The surface this nanobody covers on the thioredoxin domain of yeast protein disulfide-isomerase EUG1 is made mostly of loops, with a stretch of helix and a little strand. Isoleucines, a leucine and a tyrosine lie among many charged side chains. All structures and effects described here are computed, not measured in the lab.

Target sequence: YREGTAKPIVKSEEIPKEQKSNVYKIVGKTHDDIVHDDDKDVLVKYYATWCIHSKRFAPIYEEIANVLASDESVRDKILIAEVDSGANDILSFPVTGYPTIALYPAGNNSKPIIFNKIRNLEDVFEFIKESGT

Starting nanobody: QVQLQESGGGLVQAGGSLRLSCAASGSSSRFILMGWYRQAPGKEREFVAGIASDGGAFYADSVKGRFTISRDNDTVYLQMNSLKPEDTAVYYCAASKLGGIRYLRQAKYWGQGTQVTVSS

Computed backbone of the complex, before any changes:
């Protein structure tokens, strides 16, 4: 009950040495440094491994990332990322449901824009175009 | 504006040691990954060592056991021991806002390079 240490436990996975997918894996201790990028829009999927809606969306999200990574005109202007909310504490943006898809426009140092349309490739691309920079 | 400045290069005899430093400035957020590449005359640039913001370090096979990378906030260091003539190269510091080795190779921010010359 004593809090004299000043070492609160904030859960995070280890920073991966390799990123094997075009969906960038964010961990708790890297989240705020990554999403507030001056040059790139950052789209983040906040998911839970136990959530069926997250599981069903995962292959679509992977395809979105692959399409954008293959397009030289945009691949350096947007990052497609995800974070496992069960394994990582994200104190700056408390998530109320899974999956949550949020866009951090380039230069944004505040709240992201929440995606609230149907989780498909076309609607996510339109969201990126309308809400991104 | 982000700037990376290397120092610590020079001429050393084989078996000797050098310590490279690279100071990063001008960024509003910390770099997730910093590291070193090197390029010898007539060869492609190759990865040497990298270190993540949590201290996780990784090395090219050719330098494991001889080189140690370390980091203090915005400054990265490369301790190079048991130097060989084949270590002769320009050493470049790189920094990335993203983790993962592939993002260090693709890094936006590079230093000007510092020459390391190992004589036999």
């Amino acid at each position: 009950y004593r809090e004299g240490t000043a070492k609160p436990i904030v859960k995070s996975e280890e920073i991966p040495k390799e990123q094997k997918s075009n969906v960038y894996k964010i961990v708790g201790k890297t989240h705020d440094d990554i999403v507030h990028d001056d040059d790139k829009d950052v789209l983040v999927k906040y998911y839970a491994t136990w959530c069926i809606h997250s599981k069903r969306f995962a292959p679509i999200y992977e395809e979105i990332a692959n399409v954008l990574a293959s397009d030289e005109s945009v691949r350096d202007k947007i990052l497609i990322a995800e974070v496992d909310s069960g394994a990582n504490d994200i104190l700056s943006f408390p998530v109320t449901g899974y999956p949550t898809i949020a866009l951090y426009p380039a230069g944004n140092n505040s709240k992201p824009i929440i995606f609230n349309k149907i989780r498909n490739l076309e609607d996510v691309f339109e969201f990126i175009k309308e809400s991104g920079t | 504006q982000v700037q990376l400045q290397e120092s610590g290069g020079g001429l050393v005899q084989a078996g000797g040691s050098l310590r490279l430093s690279c100071a990063a400035s001008g960024s509003s957020s910390r770099f997730i990954l910093m590291g070193w590449y090197r390029q010898a005359p007539g060869k492609e640039r190759e990865f040497v060592a990298g270190i993540a913001s949590d201290g996780g370090a990784f090395y090219a096979d050719s330098v494991k056991g001889r080189f140690t990378i370390s980091r203090d906030n915005d400054t990265v260091y490369l301790q190079m021991n048991s130097l060989k003539p084949e270590d002769t190269a320009v050493y470049y510091c790189a920094a990335s806002k993203l983790g993962g080795i592939r993002y260090l190779r693709q890094a936006k921010y590079w230093g000007q390079g510092t020459q390391v010359t190992v004589s036999s």

Numbering runs sequentially along each chain, without an antibody scheme. Each round makes swaps in the binding loops (CDR1, CDR2 and CDR3) of the best design so far, the template.

## Round 1: S28R

Ser28 in CDR1 hydrogen-bonds to the target's Asp38. With S28R, predicted binding stays about where it was, and the template is unchanged. Arginine forms a salt bridge to the same aspartate, perhaps trading one polar contact for another of similar worth.

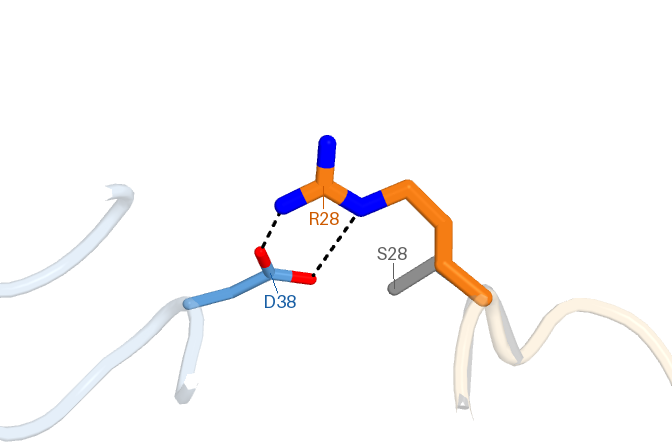
S28R beside target Asp38, with the old side chain gray, the new one orange and the target blue. Only one of the repeated predictions is pictured each time, with dashes for its possible hydrogen bonds; the text follows the consensus of the predictions, so the two can differ.

## Round 2: S28H+D54E+L98K

Besides Ser28, this changes Asp54 in CDR2, which touches target Ile15 and pairs with Lys29, and Leu98 in CDR3, which nestles against target Tyr24, Ile34 and Leu79. Following these swaps, the nanobody is predicted to bind far more weakly. No reliable bound arrangement emerges, though a lysine charge in that hydrophobic patch is a plausible cause.

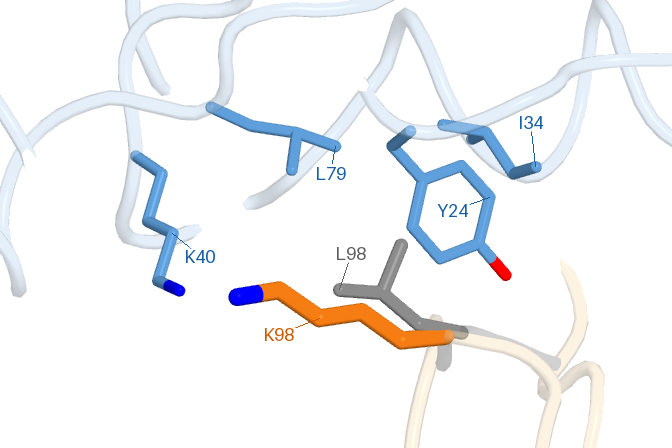
L98K with target Tyr24, Ile34, Lys40 and Leu79.

## Round 3: S28F+F58Y+G99I+Y103I

Ser28 changes alongside CDR2's Phe58, which grazes target Lys17. In CDR3, Gly99 makes a backbone hydrogen bond to target Tyr24, and Tyr103 rests on target Gln19 and Tyr24. Once the swaps are made, the modelled interaction is badly undermined. The binder cannot be placed with confidence; crowding at 99 or lost aromatic packing at 103 may contribute.

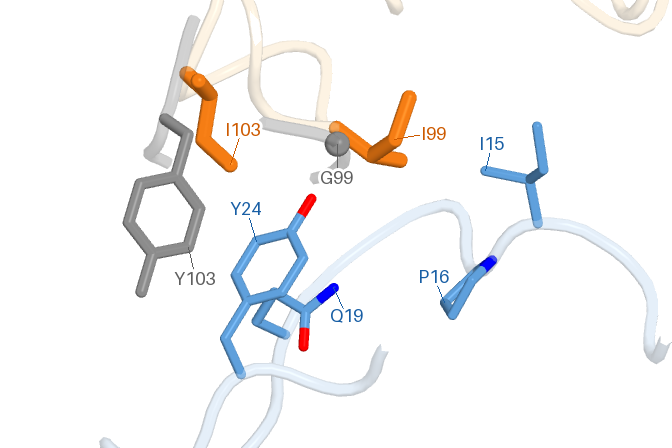
G99I+Y103I with target Ile15, Pro16, Gln19 and Tyr24.

## Round 4: S29Y+A52L+S53I+I101E

CDR1's Ser29 brushes target Asp33. In CDR2, Ala52 rests on target Ile15 and Ser53 grazes it, while CDR3's Ile101 shares a backbone hydrogen bond with target Lys17. Engineered into the template, these swaps tighten predicted binding, and all four carry forward.

Tyr29 lies against target Asp32, Asp33 and His36, and Leu52 spans target Ile15 and Lys17. Glu101 keeps the backbone bond, though near the like-charged target Glu18. The binder's Arg30 gains a backbone bond to target Asp33, while Ser28 loses its hydrogen bond. Added packing probably helps, but no single swap can take credit.

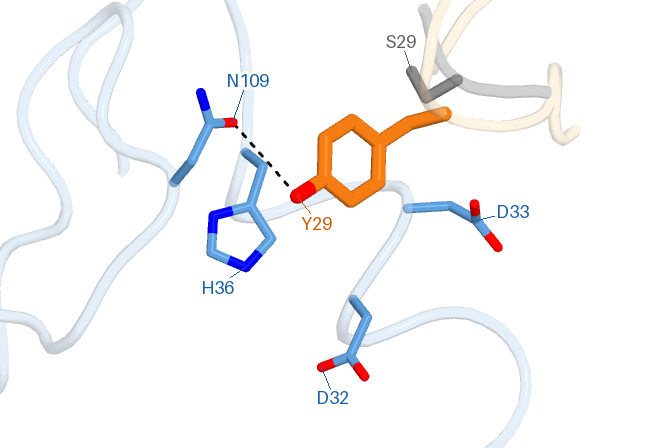
S29Y with target Asp32, Asp33 and His36.

## Round 5: D54E+A57G+K108S

Asp54 pairs with target Lys29, CDR2's Ala57 makes a backbone bond to target Lys17, and CDR3's Lys108 pairs with target Asp39. Evaluating the swaps suggests poorer predicted binding. Glu54 keeps the old contacts, but Gly57 and Ser108 lose theirs, making them the likelier causes.

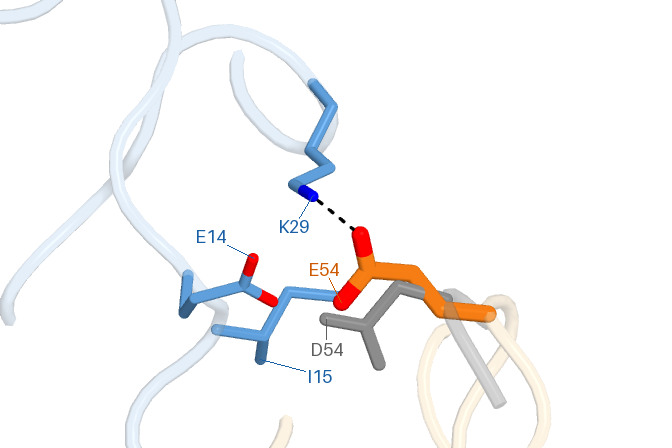
D54E with target Glu14, Ile15 and Lys29.

## Round 6: Y29F+L98R+G99Y

Tyr29 covers target Asp32, Asp33 and His36, while Leu98 and Gly99 sit at the hydrophobic patch. The prediction for this set: binding drops sharply. Phe29 loses target Asp32, Arg98 lands near the positive target Lys40, and Tyr99 adds packing as the binder's Leu52 and Tyr103 lose some. Repulsion and crowding may outweigh the new contacts.

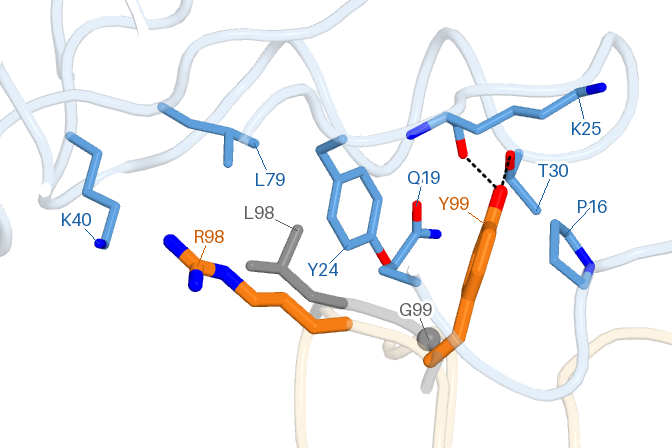
L98R+G99Y with target Pro16, Gln19, Tyr24, Lys40 and Leu79.

## Round 7: D54V

Asp54 leans on target Ile15 and forms a salt bridge with Lys29. Following D54V, the nanobody is expected to bind much more weakly. Valine retains only the Ile15 contact, and the binder's Tyr29 loses its packing, although its Lys97 gains polar contacts. This lone swap suggests that the negative charge at 54 matters.

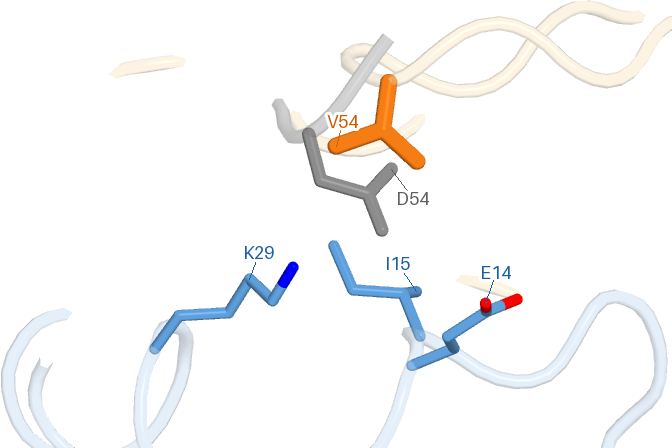
D54V with target Glu14, Ile15 and Lys29.

## Round 8: R30D+D54A+L98I+K108R

Arg30, Asp54 and Lys108 pair with target Asp33, Lys29 and Asp39 respectively, and Leu98 occupies the hydrophobic patch. Once they are swapped, the computed interaction is severely weakened, with no trustworthy placement. Likely liabilities are the missing charge at 54 and an acid at 30 facing another acid.

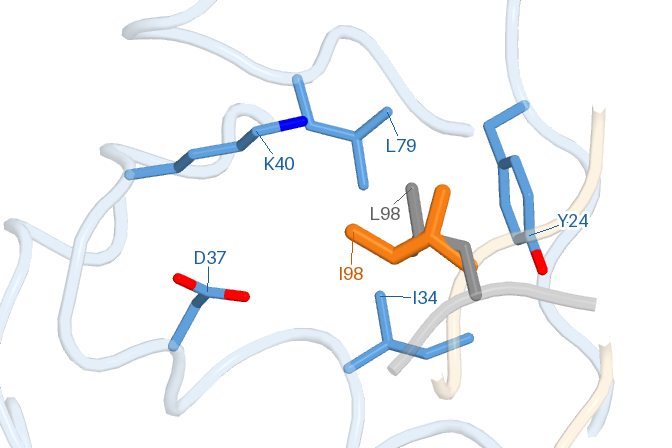
L98I with target Tyr24, Ile34 and Leu79.

## Round 9: I53N+G56Q+L98Y+G100Q

Leu98 changes with three lightly engaged residues: Ile53 near target Ile15 and Asp33, CDR2's Gly56 near target Lys17, and CDR3's Gly100 near target Pro16 and Lys17. Built into the template, the swaps greatly loosen predicted binding.

Tyr98 and Gln100 add hydrogen bonds, but CDR1 loses contacts, and the binder's Asp54 and Arg102 approach like charges, target Glu14 and Lys17. Fitting the larger residues may strain the rest of the interface.

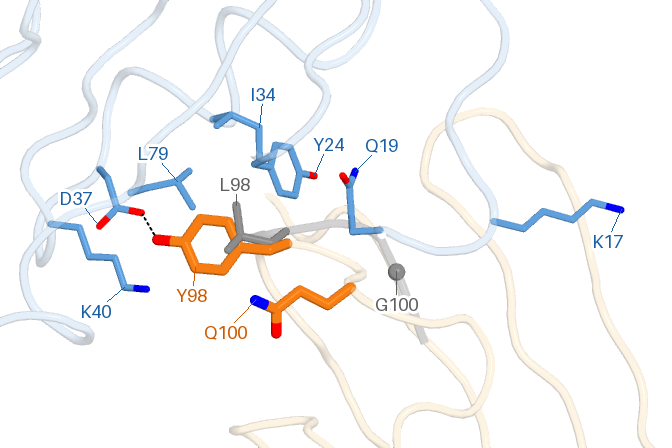
L98Y+G100Q with target Gln19, Tyr24, Ile34, Asp37 and Leu79.

## Round 10: G100L+Y103V+Y109F

In CDR3, Gly100 skims target Pro16 and Lys17, Tyr103 covers target Gln19 and Tyr24, and Tyr109 grazes target Asp39. Modelling suggests roughly unchanged binding, so the template stays. The binder shifts, Val103 and Phe109 make no lasting contact, and Leu100 takes over target Gln19 and Tyr24, apparently compensating for the lost ring.

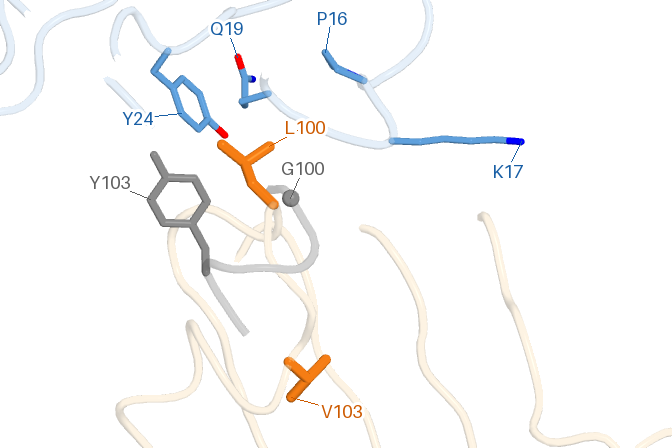
G100L+Y103V with target Pro16, Lys17, Gln19 and Tyr24.

## Round 11: A57S

Ala57 bonds through its backbone to target Lys17. The prediction for A57S: binding holds about steady, and the swap is not kept. Serine makes the same bond, which presumably needs no particular side chain, although glycine lost it in round 5.

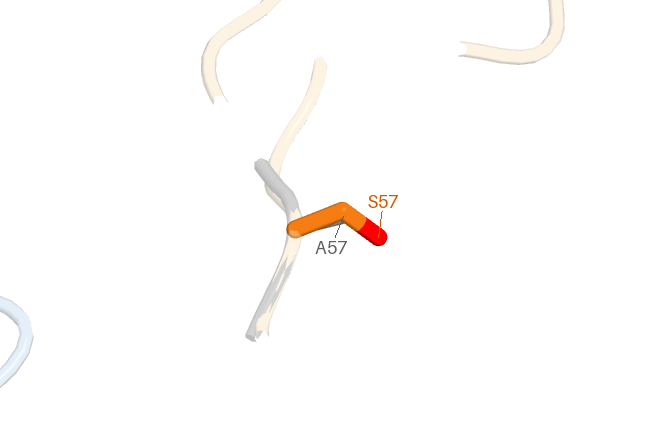
A57S, with no target residue near enough to draw.

## Round 12: I53F+A57D+L98M

Ile53 grazes target Ile15 and Asp33, Ala57 bonds to target Lys17, and Leu98 sits in the hydrophobic patch. Following these swaps, the nanobody is predicted to bind more strongly and becomes the template.

Phe53 settles onto target Ile15, while Asp57 and Met98 preserve their predecessors' contacts. The binder's Phe58, Lys97 and Arg102 gain contacts with target Lys17, Asp37 and Gln19 respectively, as Tyr29 disengages. The larger ring and flexible methionine may improve the fit, but their shares cannot be separated.

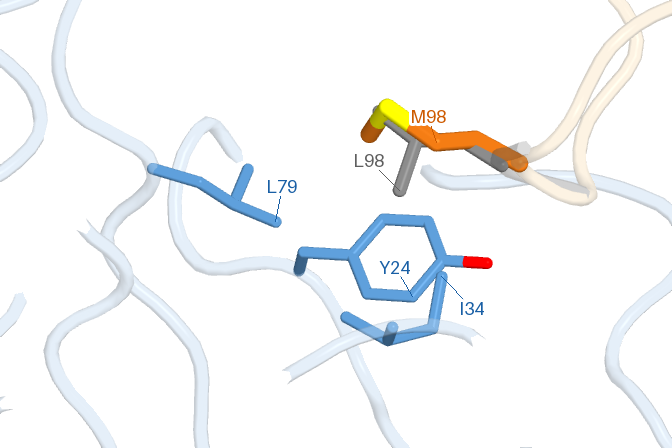
L98M with target Tyr24, Ile34 and Leu79.

## Round 13: Y29F

Tyr29 now has no stable contact with the target. Once Y29F removes its hydroxyl, the modelled interaction is strengthened, and the swap carries forward. Phe29 makes no stable contact either, and the binder's Glu101 loses its backbone bond, so the contacts do not explain the gain.

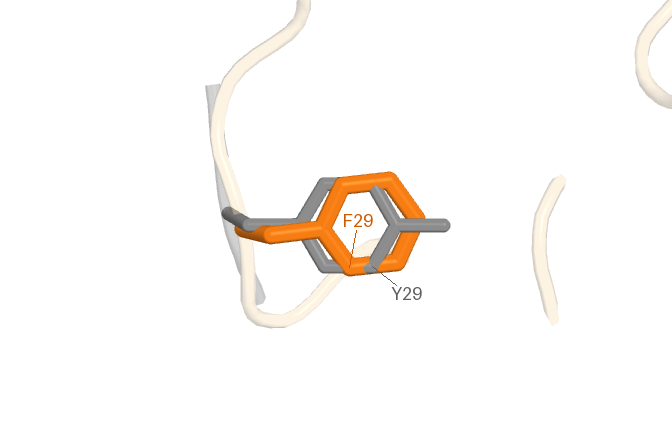
Y29F, with no target residue near enough to draw.

## Round 14: I32T+M98L+G99L

CDR1's Ile32 lies on the target helix at Thr30, Asp33 and Ile34, while Met98 and Gly99 meet the patch around target Tyr24. Introduced into the template, these swaps markedly loosen predicted binding.

Thr32 leaves the helix, the binder shifts, and its Lys97 and Arg102 lose polar contacts. Leu98 still covers the patch, and Leu99 reaches target Lys17. Lost packing at 32 and bulk at 99 are reasonable suspects.

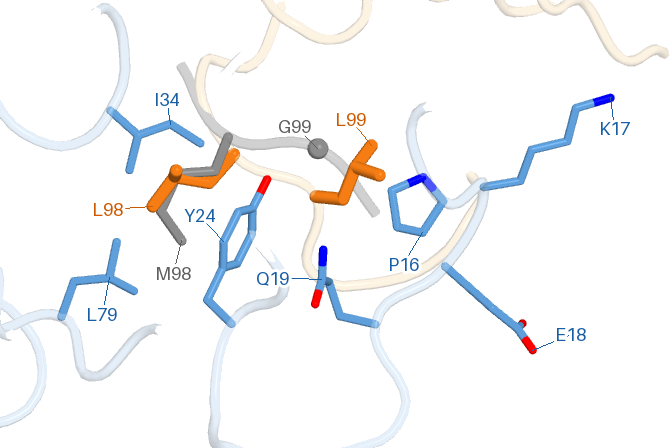
M98L+G99L with target Lys17, Gln19, Tyr24, Ile34 and Leu79.

## Round 15: R30V+I32F+F58V+Y103N

Arg30 pairs with target Asp33, Ile32 lies on the helix, Phe58 meets target Lys17, and Tyr103 covers target Gln19 and Tyr24. Computation suggests far poorer binding. No dependable complex results, perhaps because a salt bridge and several packing sites are disturbed together.

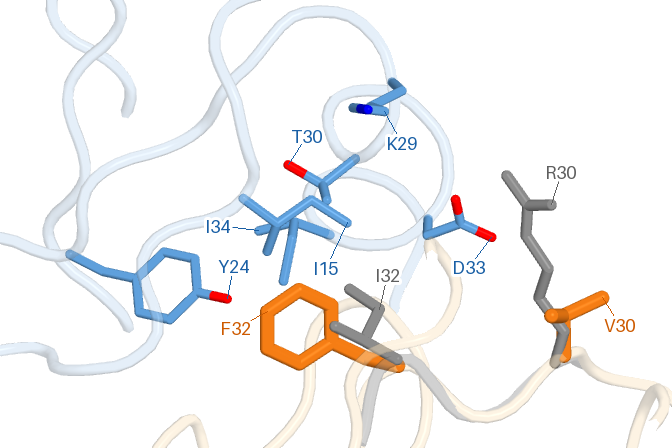
R30V+I32F, overlaid on the template's pose, with target Ile15, Thr30, Asp33 and Ile34.

## Round 16: F53S+M98L+G99A

Phe53 rests on target Ile15 and Thr30, Met98 covers the patch, and Gly99 bonds to target Tyr24. For this trio, predicted binding goes down. Leu98 and Ala99 keep those contacts, but Ser53 hardly reaches target Ile15, and CDR1 loses packing against target Asp33. Losing the ring is a likely contributor.

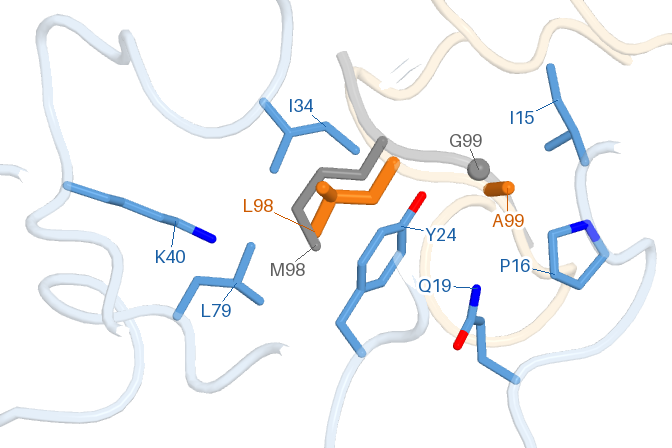
M98L+G99A with target Ile15, Tyr24, Ile34 and Leu79.

## Round 17: L52A+F53S+D57A+M98L

Four positions revert to their starting residues: Leu52, Phe53 and Asp57, which together engage target Ile15, Lys17 and Thr30, and Met98 in the patch. Following the swaps, the nanobody is expected to bind more weakly. The smaller CDR2 residues largely release target Lys17 and Thr30, and new backbone bonds elsewhere apparently fail to compensate.

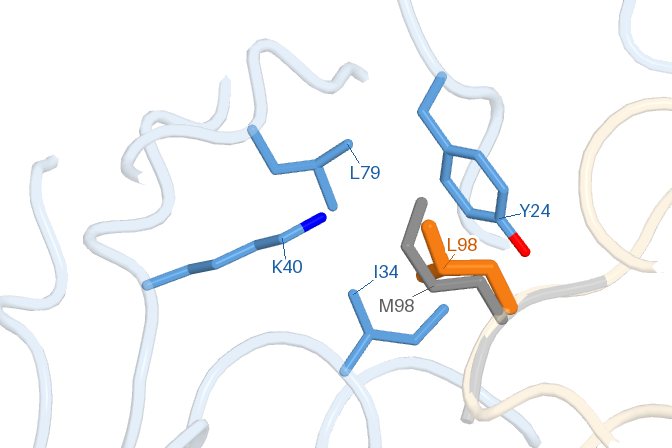
M98L with target Tyr24, Ile34, Lys40 and Leu79.

## The final design

The round 13 design is the best overall, with far better predicted binding than the start and a confidently modelled interface. It carries S29F+A52L+S53F+A57D+L98M+I101E.

Final sequence: QVQLQESGGGLVQAGGSLRLSCAASGSSFRFILMGWYRQAPGKEREFVAGILFDGGDFYADSVKGRFTISRDNDTVYLQMNSLKPEDTAVYYCAASKMGGERYLRQAKYWGQGTQVTVSS

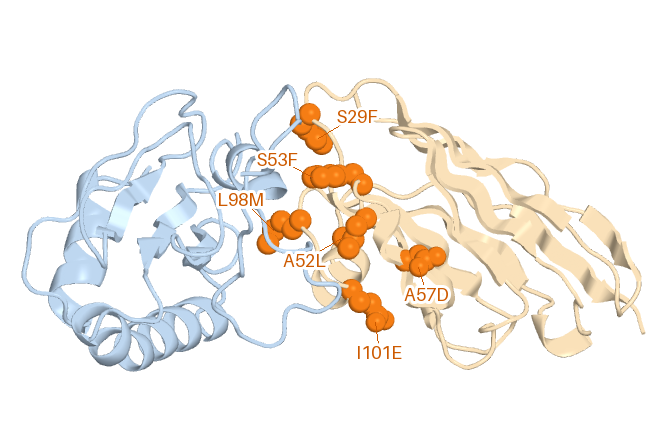
The final complex, with the target pale blue, the binder pale orange and side chains that differ from the start as orange spheres.

## What this target wants

The predictions favor hydrophobic packing bordered by matched charges. The target's Tyr24, Ile34 and Leu79 suit methionine or leucine at binder position 98, with Gly99 and Tyr103 alongside. Around target Ile15, the better designs have substantial hydrophobic side chains at 52 and 53, and they keep Ile32 against the helix. Phenylalanine beats tyrosine at 29 in the final setting, for no visible reason.

Among the charges, the clearest preference is for an acid at 54, facing target Lys29. The binder's Arg30, Lys97 and Lys108 complement the target's Asp33, Asp37 and Asp39.

The predictions argue against removing the acid at 54. More tentatively, because these swaps came in groups, they disfavor a positive charge or tyrosine at 98, anything larger than glycine at 99, shrinking 52 and 53, and giving up the salt bridges at 30 and 108.